Designing a minibinder against a Dielma fastidiosa glucosaminidase domain

The site on this glucosaminidase domain-containing protein from Dielma fastidiosa posed a problem of mixed chemistry. Its helices presented hydrophobic and aromatic side chains among acidic ones, so a binder had to cover nonpolar surface without stranding the nearby charges.

Target sequence: MTNSGVDAPVDQVITPYDKIECFIVEKGLSLSIPNFYILALDYEIDPAFALATWILETGWGKDEGWQTRNNPGGIKCGETYCAFASKDEGLAMMFYTLHQYTHGLISWIGTKTTISEIRNTWNPASDDSTQIYQLMKEIIKS

Starting binder, 88 residues: MIDDKDLKGVDEAELKAFLKWLDRFGSPLTKRLIKLFGSAQALYKVWLEIVKEKGVDPEDAEDVLSPGEAMNALAKAYAKLRKEKRKK

This is the structural model for those sequences.
Amino acid sequence: MTNSGVDAPVDQVITPYDKIECFIVEKGLSLSIPNFYILALDYEIDPAFALATWILETGWGKDEGWQTRNNPGGIKCGETYCAFASKDEGLAMMFYTLHQYTHGLISWIGTKTTISEIRNTWNPASDDSTQIYQLMKEIIKS
Amino acid sequence: MIDDKDLKGVDEAELKAFLKWLDRFGSPLTKRLIKLFGSAQALYKVWLEIVKEKGVDPEDAEDVLSPGEAMNALAKAYAKLRKEKRKK
């Protein structure tokens, strides 16, 4: 709220459902809209941030991680990527990871609440926070 | 599923409309919605306030109140509850 751009918190704003729905429908994304939105509410993540994260992690829903492994969060099971039984389960795990960050549930990571903090934790090799922020702006504008 | 014992003392027509609206989500999402508001009764009261605020007869709510409008209003109601919980 007082912060802008990539310093904006991801757990304060709830982007309206119709904005999320309009964007998902317009882009033809392979998401259950009510499930995605209710998960965002349940895990206390701005749906626009969660959707931008999902888009970047899954290549707009086209990557094998989403298509065949139902793993939009890129979660590892040992040395390989996890494969979840359903897309809903994989989405829930992505949201749970974001929730762990915002609530400091991983002791050596600590609490992360802004776009840049979360993205730099999630993807430390490459700072994609500006990409996430720009995508959120497009989602909210729709 | 919601048991009728969970919603004591409510108007039959209003309850029927609420249950019909919930049916579109299926059981897993219904359980999550109930969890968000703390109880089926709490969710029902919020839904009923939304319907009445829109000036819609509960029996007509499915035809007049779009799924998006209902969800937006529920999200606003939930945001208020979440803000109150965070205050302690």

The binder approached mainly through helices 2 and 5, which lay against target Tyr17, Pro34, Ile38 and Leu41, with salt bridges to target Asp42 and Glu44. All structures and binding outcomes here were predicted by computer rather than measured.

1. The first round combined Leu29Val and Gly68Ala. Leu29, in helix 2, had rested on target Pro34, Asn35 and Ile38, while Gly68, in helix 5, only grazed target Tyr17. Predicted binding improved, and the pair became the running best. Val29 kept only the Pro34 contact, Ala68 packed against Tyr17, and binder Arg32 traded its salt bridge to target Asp42 for a hydrogen bond to Asn35. Alanine may have filled a small gap and steadied the helix, but neither substitution was tested alone.

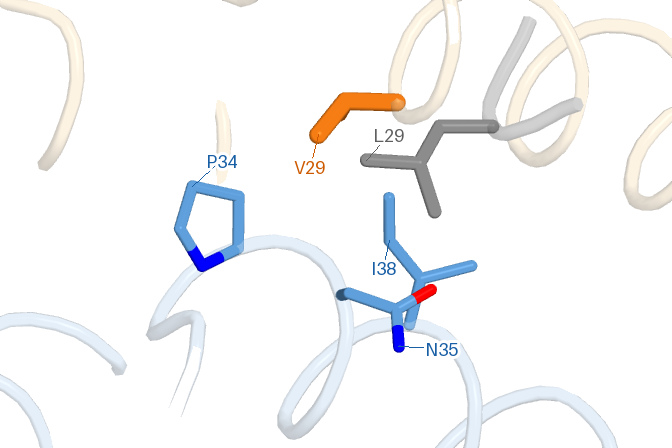
Leu29Val beside target Pro34, Asn35 and Ile38, with the old side chain in gray, the new in orange and target residues in blue. Each close-up shows one of several predicted models, with close polar atoms joined by dashes; only those that persist from model to model count as bonds in the text.

2. Leu36Arg and Tyr78Met replaced two residues touching target Leu41; Leu36 also met target Asp42. With both applied, predicted binding stayed flat, and the running best stood. Arg36 formed a salt bridge with Asp42, and Met78 still covered Leu41. The new charge pair may have offset the lost leucine packing.

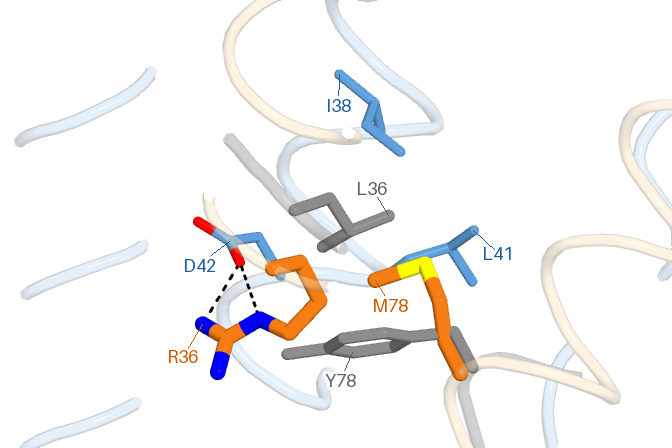
Leu36Arg and Tyr78Met near target Ile38, Leu41 and Asp42.

3. Asn72Leu altered a helix 5 residue that packed on target Pro16 and Tyr17 and hydrogen-bonded to the Tyr17 backbone and to Asp18. In predicted binding, the variant was severely impaired, and it was dropped. No reliable bound arrangement emerged. Leucine resembles asparagine in size but its side chain cannot hydrogen-bond, so it probably left those polar groups unsatisfied.

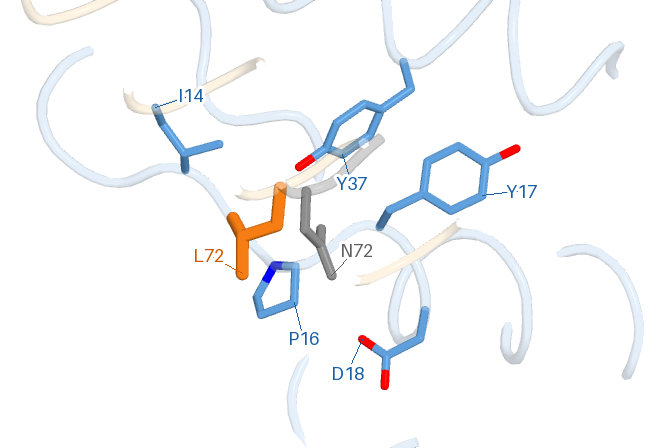
Asn72Leu near target Pro16, Tyr17 and Asp18.

4. Pro67Glu changed a helix 5 residue with no stable target contact. With it, the target was predicted to be held more tightly, making this the running best. Glu67 packed against target Tyr17 and hydrogen-bonded to it, which apparently outweighed the like charge of nearby target Glu21.

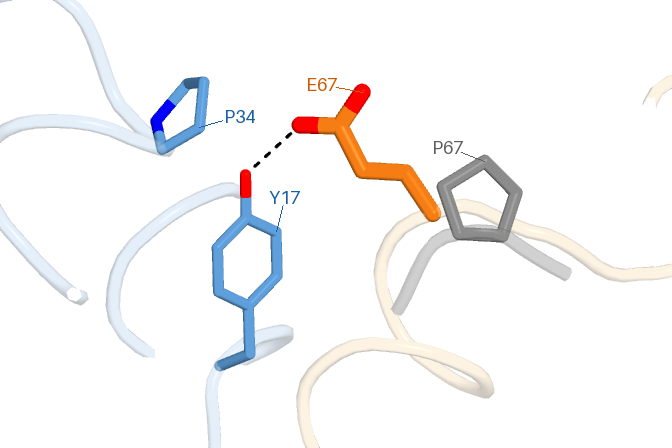
Pro67Glu with target Tyr17 and Pro34.

5. The next round concerned Arg86Lys, at the far end of helix 5, where arginine formed a salt bridge with target Glu44. Predicted binding held, and arginine was retained. The shorter lysine scarcely reached Glu44, suggesting that this outlying bridge contributed little.

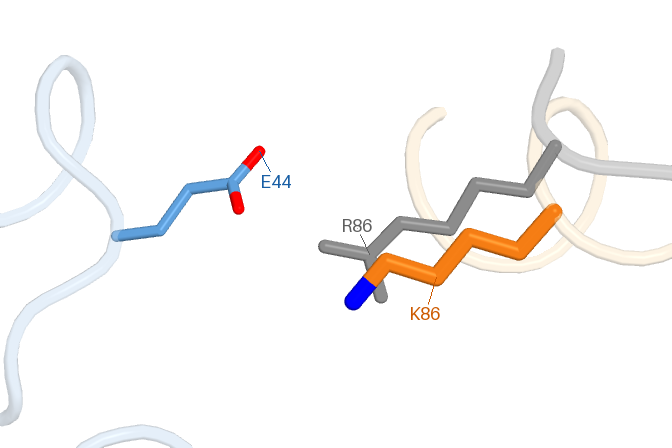
Arg86Lys beside target Glu44.

6. Ala68Tyr enlarged a side chain that now rested on target Asp18. When it was applied, predicted binding fell sharply, so alanine stayed. Tyr68 touched target Tyr17 and Asp18, but binder Glu67 lost its packing on Tyr17, and binder Asn72 its packing on Pro16. The ring probably crowded a closely fitted patch.

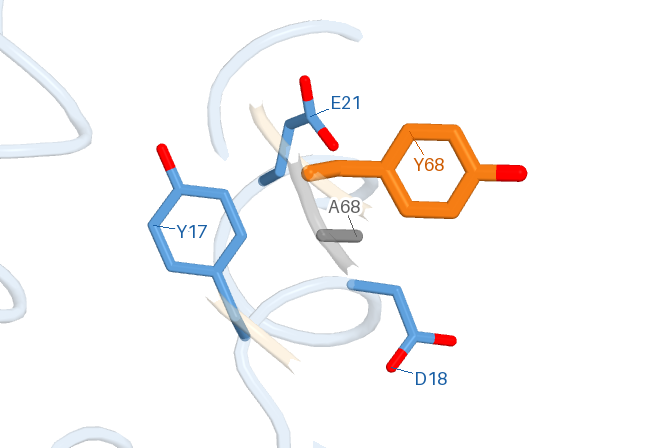
Ala68Tyr among target Tyr17, Asp18 and Glu21.

7. Arg32Leu removed a helix 2 side chain that lay along target Ile38 and Leu39 and again paired with Asp42. The variant was essentially unchanged in predicted binding and was not kept. Leu32 touched only target Asn35. The arginine bridge thus seemed dispensable, perhaps because binder Lys35 could also pair with Asp42.

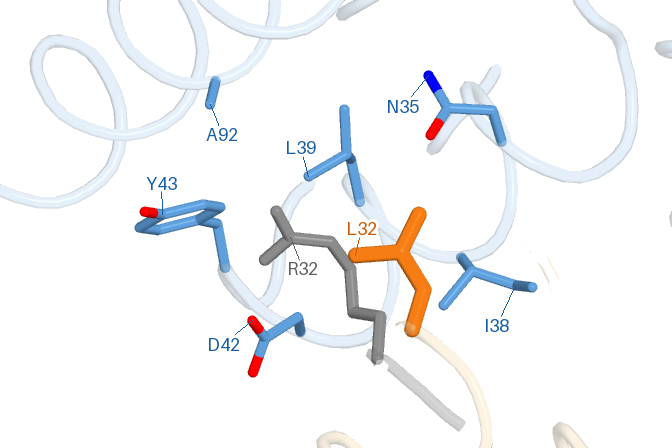
Arg32Leu near target Asn35, Ile38, Leu39 and Asp42.

8. Pro28Leu and Arg32Glu came together in helix 2. Pro28 had no lasting target contact, while Arg32 met target Ile38, Leu39 and Asp42. With this pair, the target was expected to be held far more weakly, and the running best remained. The complex could not be modelled with confidence. Glutamate plausibly faced repulsion from target Asp42 and Asp88, although this round alone could not separate the substitutions.

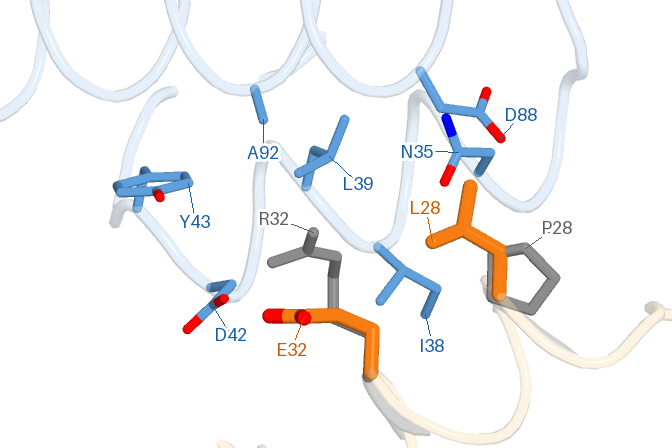
Arg32Glu and Pro28Leu, laid onto the earlier design's pose, near target Ile38, Asp42 and Asp88.

9. This round joined Lys35Asp and Ala68Ile. Binder Lys35 had a salt bridge to target Asp42, and Ala68 sat against target Asp18. Predicted binding worsened, and both were discarded. Asp35 made no stable contact, binder Arg32 also lost its bridge to Asp42, and Ile68 touched Tyr17 and Asp18. Charge reversal, added bulk or both could have been responsible.

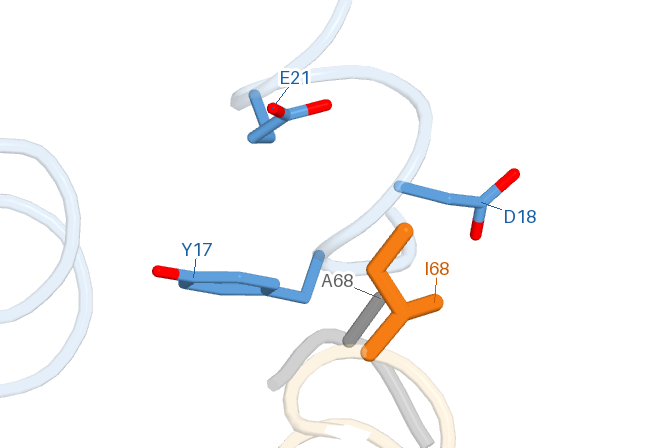
Ala68Ile among target Tyr17, Asp18 and Glu21.

10. Ala68Leu, made alone, again replaced the methyl group against target Asp18. Once it was applied, predicted binding dropped steeply, and alanine again stayed. No dependable pose was found. Together with the tyrosine and isoleucine variants, this suggested that the position had room only for a small side chain.

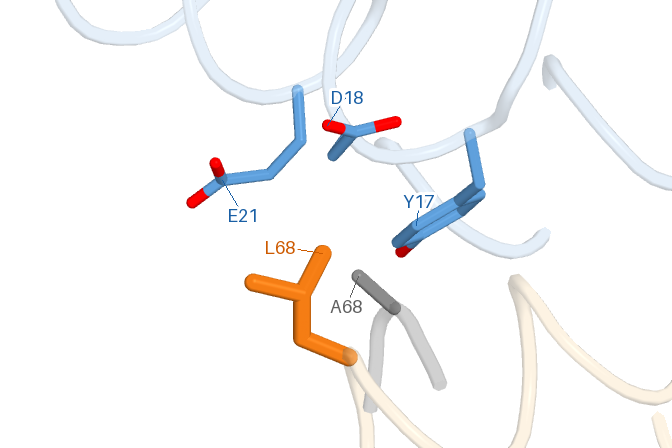
Ala68Leu among target Tyr17, Asp18 and Glu21.

11. Pro28Leu was next paired with Arg32Lys, replacing the noncontacting proline and the arginine that bridged to target Asp42. This variant was improved in predicted binding and became the running best. Leu28 packed on target Asp88, while Lys32 formed a salt bridge with Asp88 and lay against Asn35 and Ile38. The variant differed from that of round 8 only at position 32, where lysine was therefore strongly favored over glutamate, probably because of its charge. How the gain divided between Leu28 and Lys32 remained unresolved.

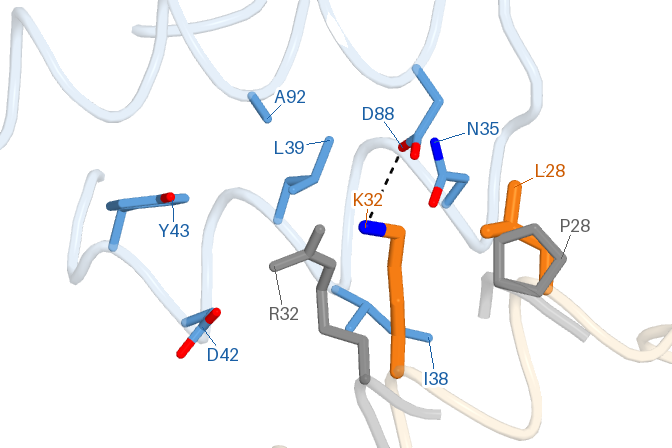
Arg32Lys and Pro28Leu near target Asn35, Ile38, Asp42 and Asp88.

12. Ala79Lys lengthened a helix 5 residue that just brushed target Ile14. The target was predicted to be held about equally tightly, so alanine was kept. Lys79 packed on Ile14 and hydrogen-bonded to the backbone of target Gln12. These loop contacts may have been too exposed to repay the cost of ordering a flexible side chain.

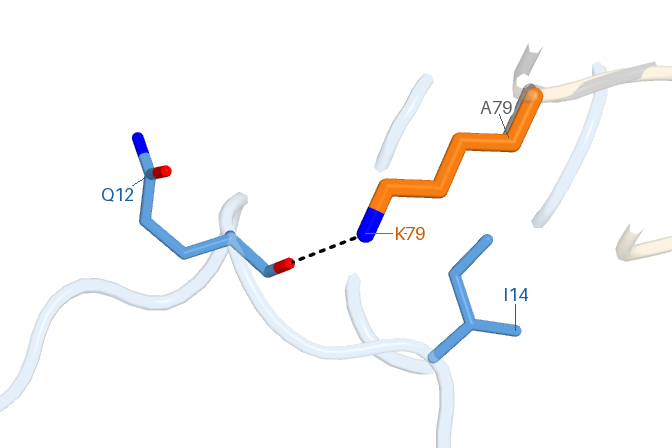
Ala79Lys beside target Gln12 and Ile14.

13. Val29Ser and Glu67Gln were examined together. Val29 packed on target Pro34 and Asn35, and Glu67 was hydrogen-bonded to target Tyr17. Predicted binding declined, leaving the running best in place. Ser29 exchanged its packing for a hydrogen bond to the Asn35 backbone, and Gln67 only skimmed Tyr17 and Pro34. Either loss might explain the decline, which occurred despite removal of the like charge near target Glu21.

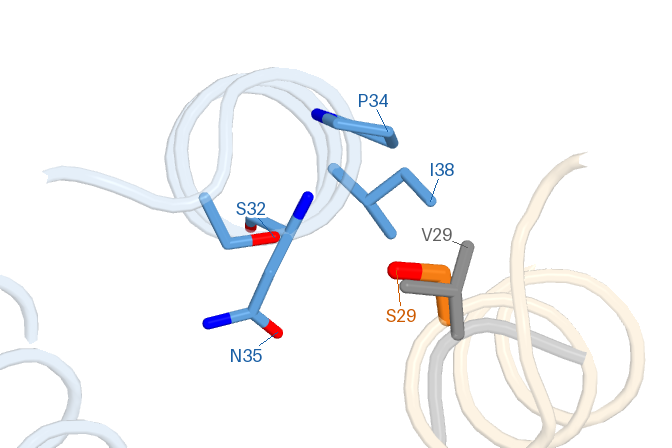
Val29Ser near target Pro34, Asn35 and Ile38.

14. Arg24Lys altered a helix 1 residue with no persistent target contact. When it was applied, predicted binding stayed level, and it was not carried forward. Lysine likewise made no stable contact and preserved the charge, probably leaving the interface undisturbed.

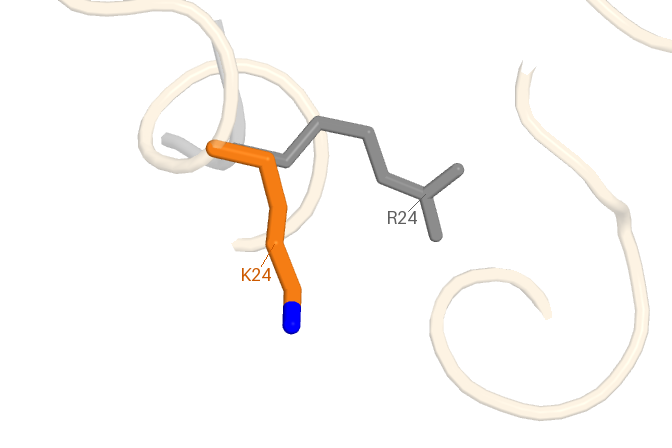
Arg24Lys, with no target residue close enough to be drawn.

15. Ala70Ser added a hydroxyl at a helix 5 position that did not engage the target. Predicted binding was much the same, and alanine remained. Ser70 found no partner. Binder Arg82 lost a hydrogen bond to the backbone of target Asp42, apparently at little cost.

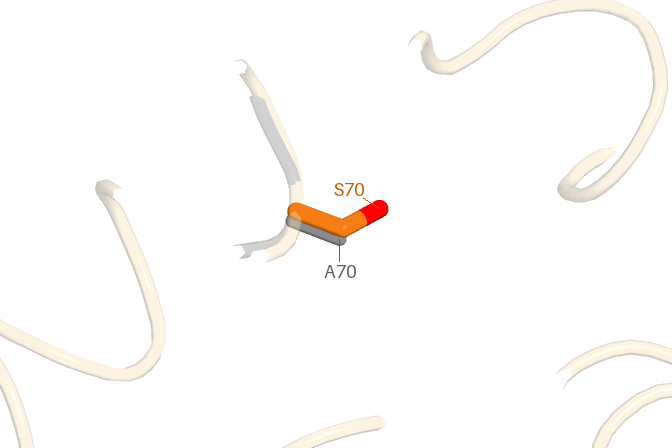
Ala70Ser, with no target residue close enough to be drawn.

16. Leu36Arg was combined with Tyr78Asp. Both original residues covered target Leu41, and Leu36 also touched Asp42. With these substitutions, the target was expected to be held much more weakly, and they were rejected. No trustworthy complex was obtained. Since Arg36 had been tolerated alongside Met78 in round 2, albeit in an earlier background, aspartate was the likelier cause: it would put a short, charged group against nonpolar Leu41.

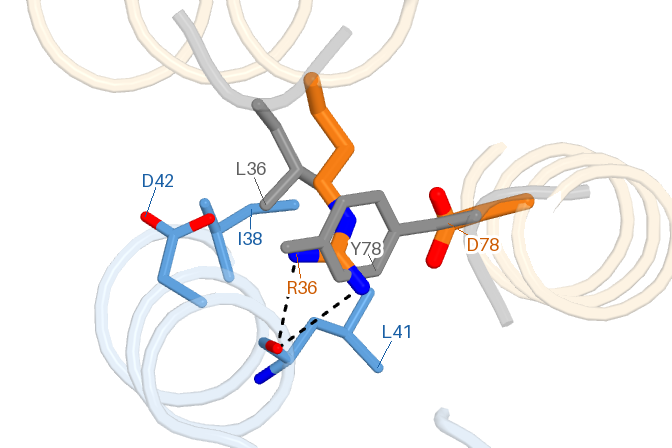
Leu36Arg and Tyr78Asp near target Ile38, Leu41 and Asp42.

The best design overall was that of round 11, carrying Pro28Leu, Leu29Val, Arg32Lys, Pro67Glu and Gly68Ala. Its interface was modelled with confidence, and its predicted binding was far better than that of the starting binder.

Final sequence: MIDDKDLKGVDEAELKAFLKWLDRFGSLVTKKLIKLFGSAQALYKVWLEIVKEKGVDPEDAEDVLSEAEAMNALAKAYAKLRKEKRKK

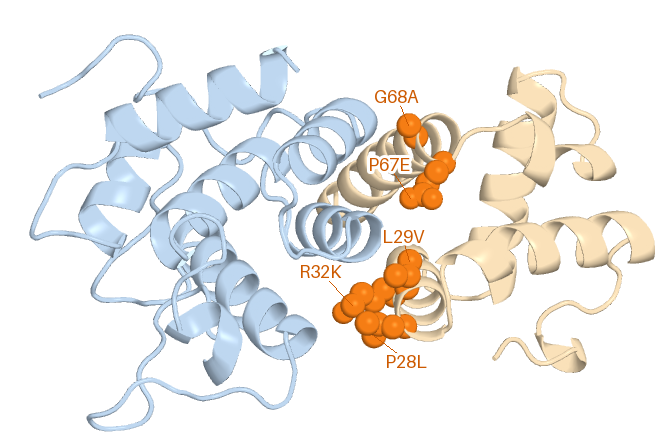
The whole final complex, with the target in pale blue, the binder in pale orange and side chains that differ from the start as orange spheres.

The predictions favored a close, partly polar fit around target Tyr17 and Asp18, with hydrogen-bonding asparagine at binder position 72, glutamate at 67 and a small alanine at 68. The best design covered target Pro34, Ile38 and Leu41 with largely nonpolar side chains: Phe25, Val29, Leu33, Leu36, Met71, Ala75 and Tyr78. Facing target Asp88, the favored pair was leucine at 28 and lysine at 32, while extra contacts from position 79 and the bridge from 86 mattered little. The predictions argued against bulk at 68 and leucine at 72 and, less directly because these came in pairs, against acidic residues at 32, 35 or 78.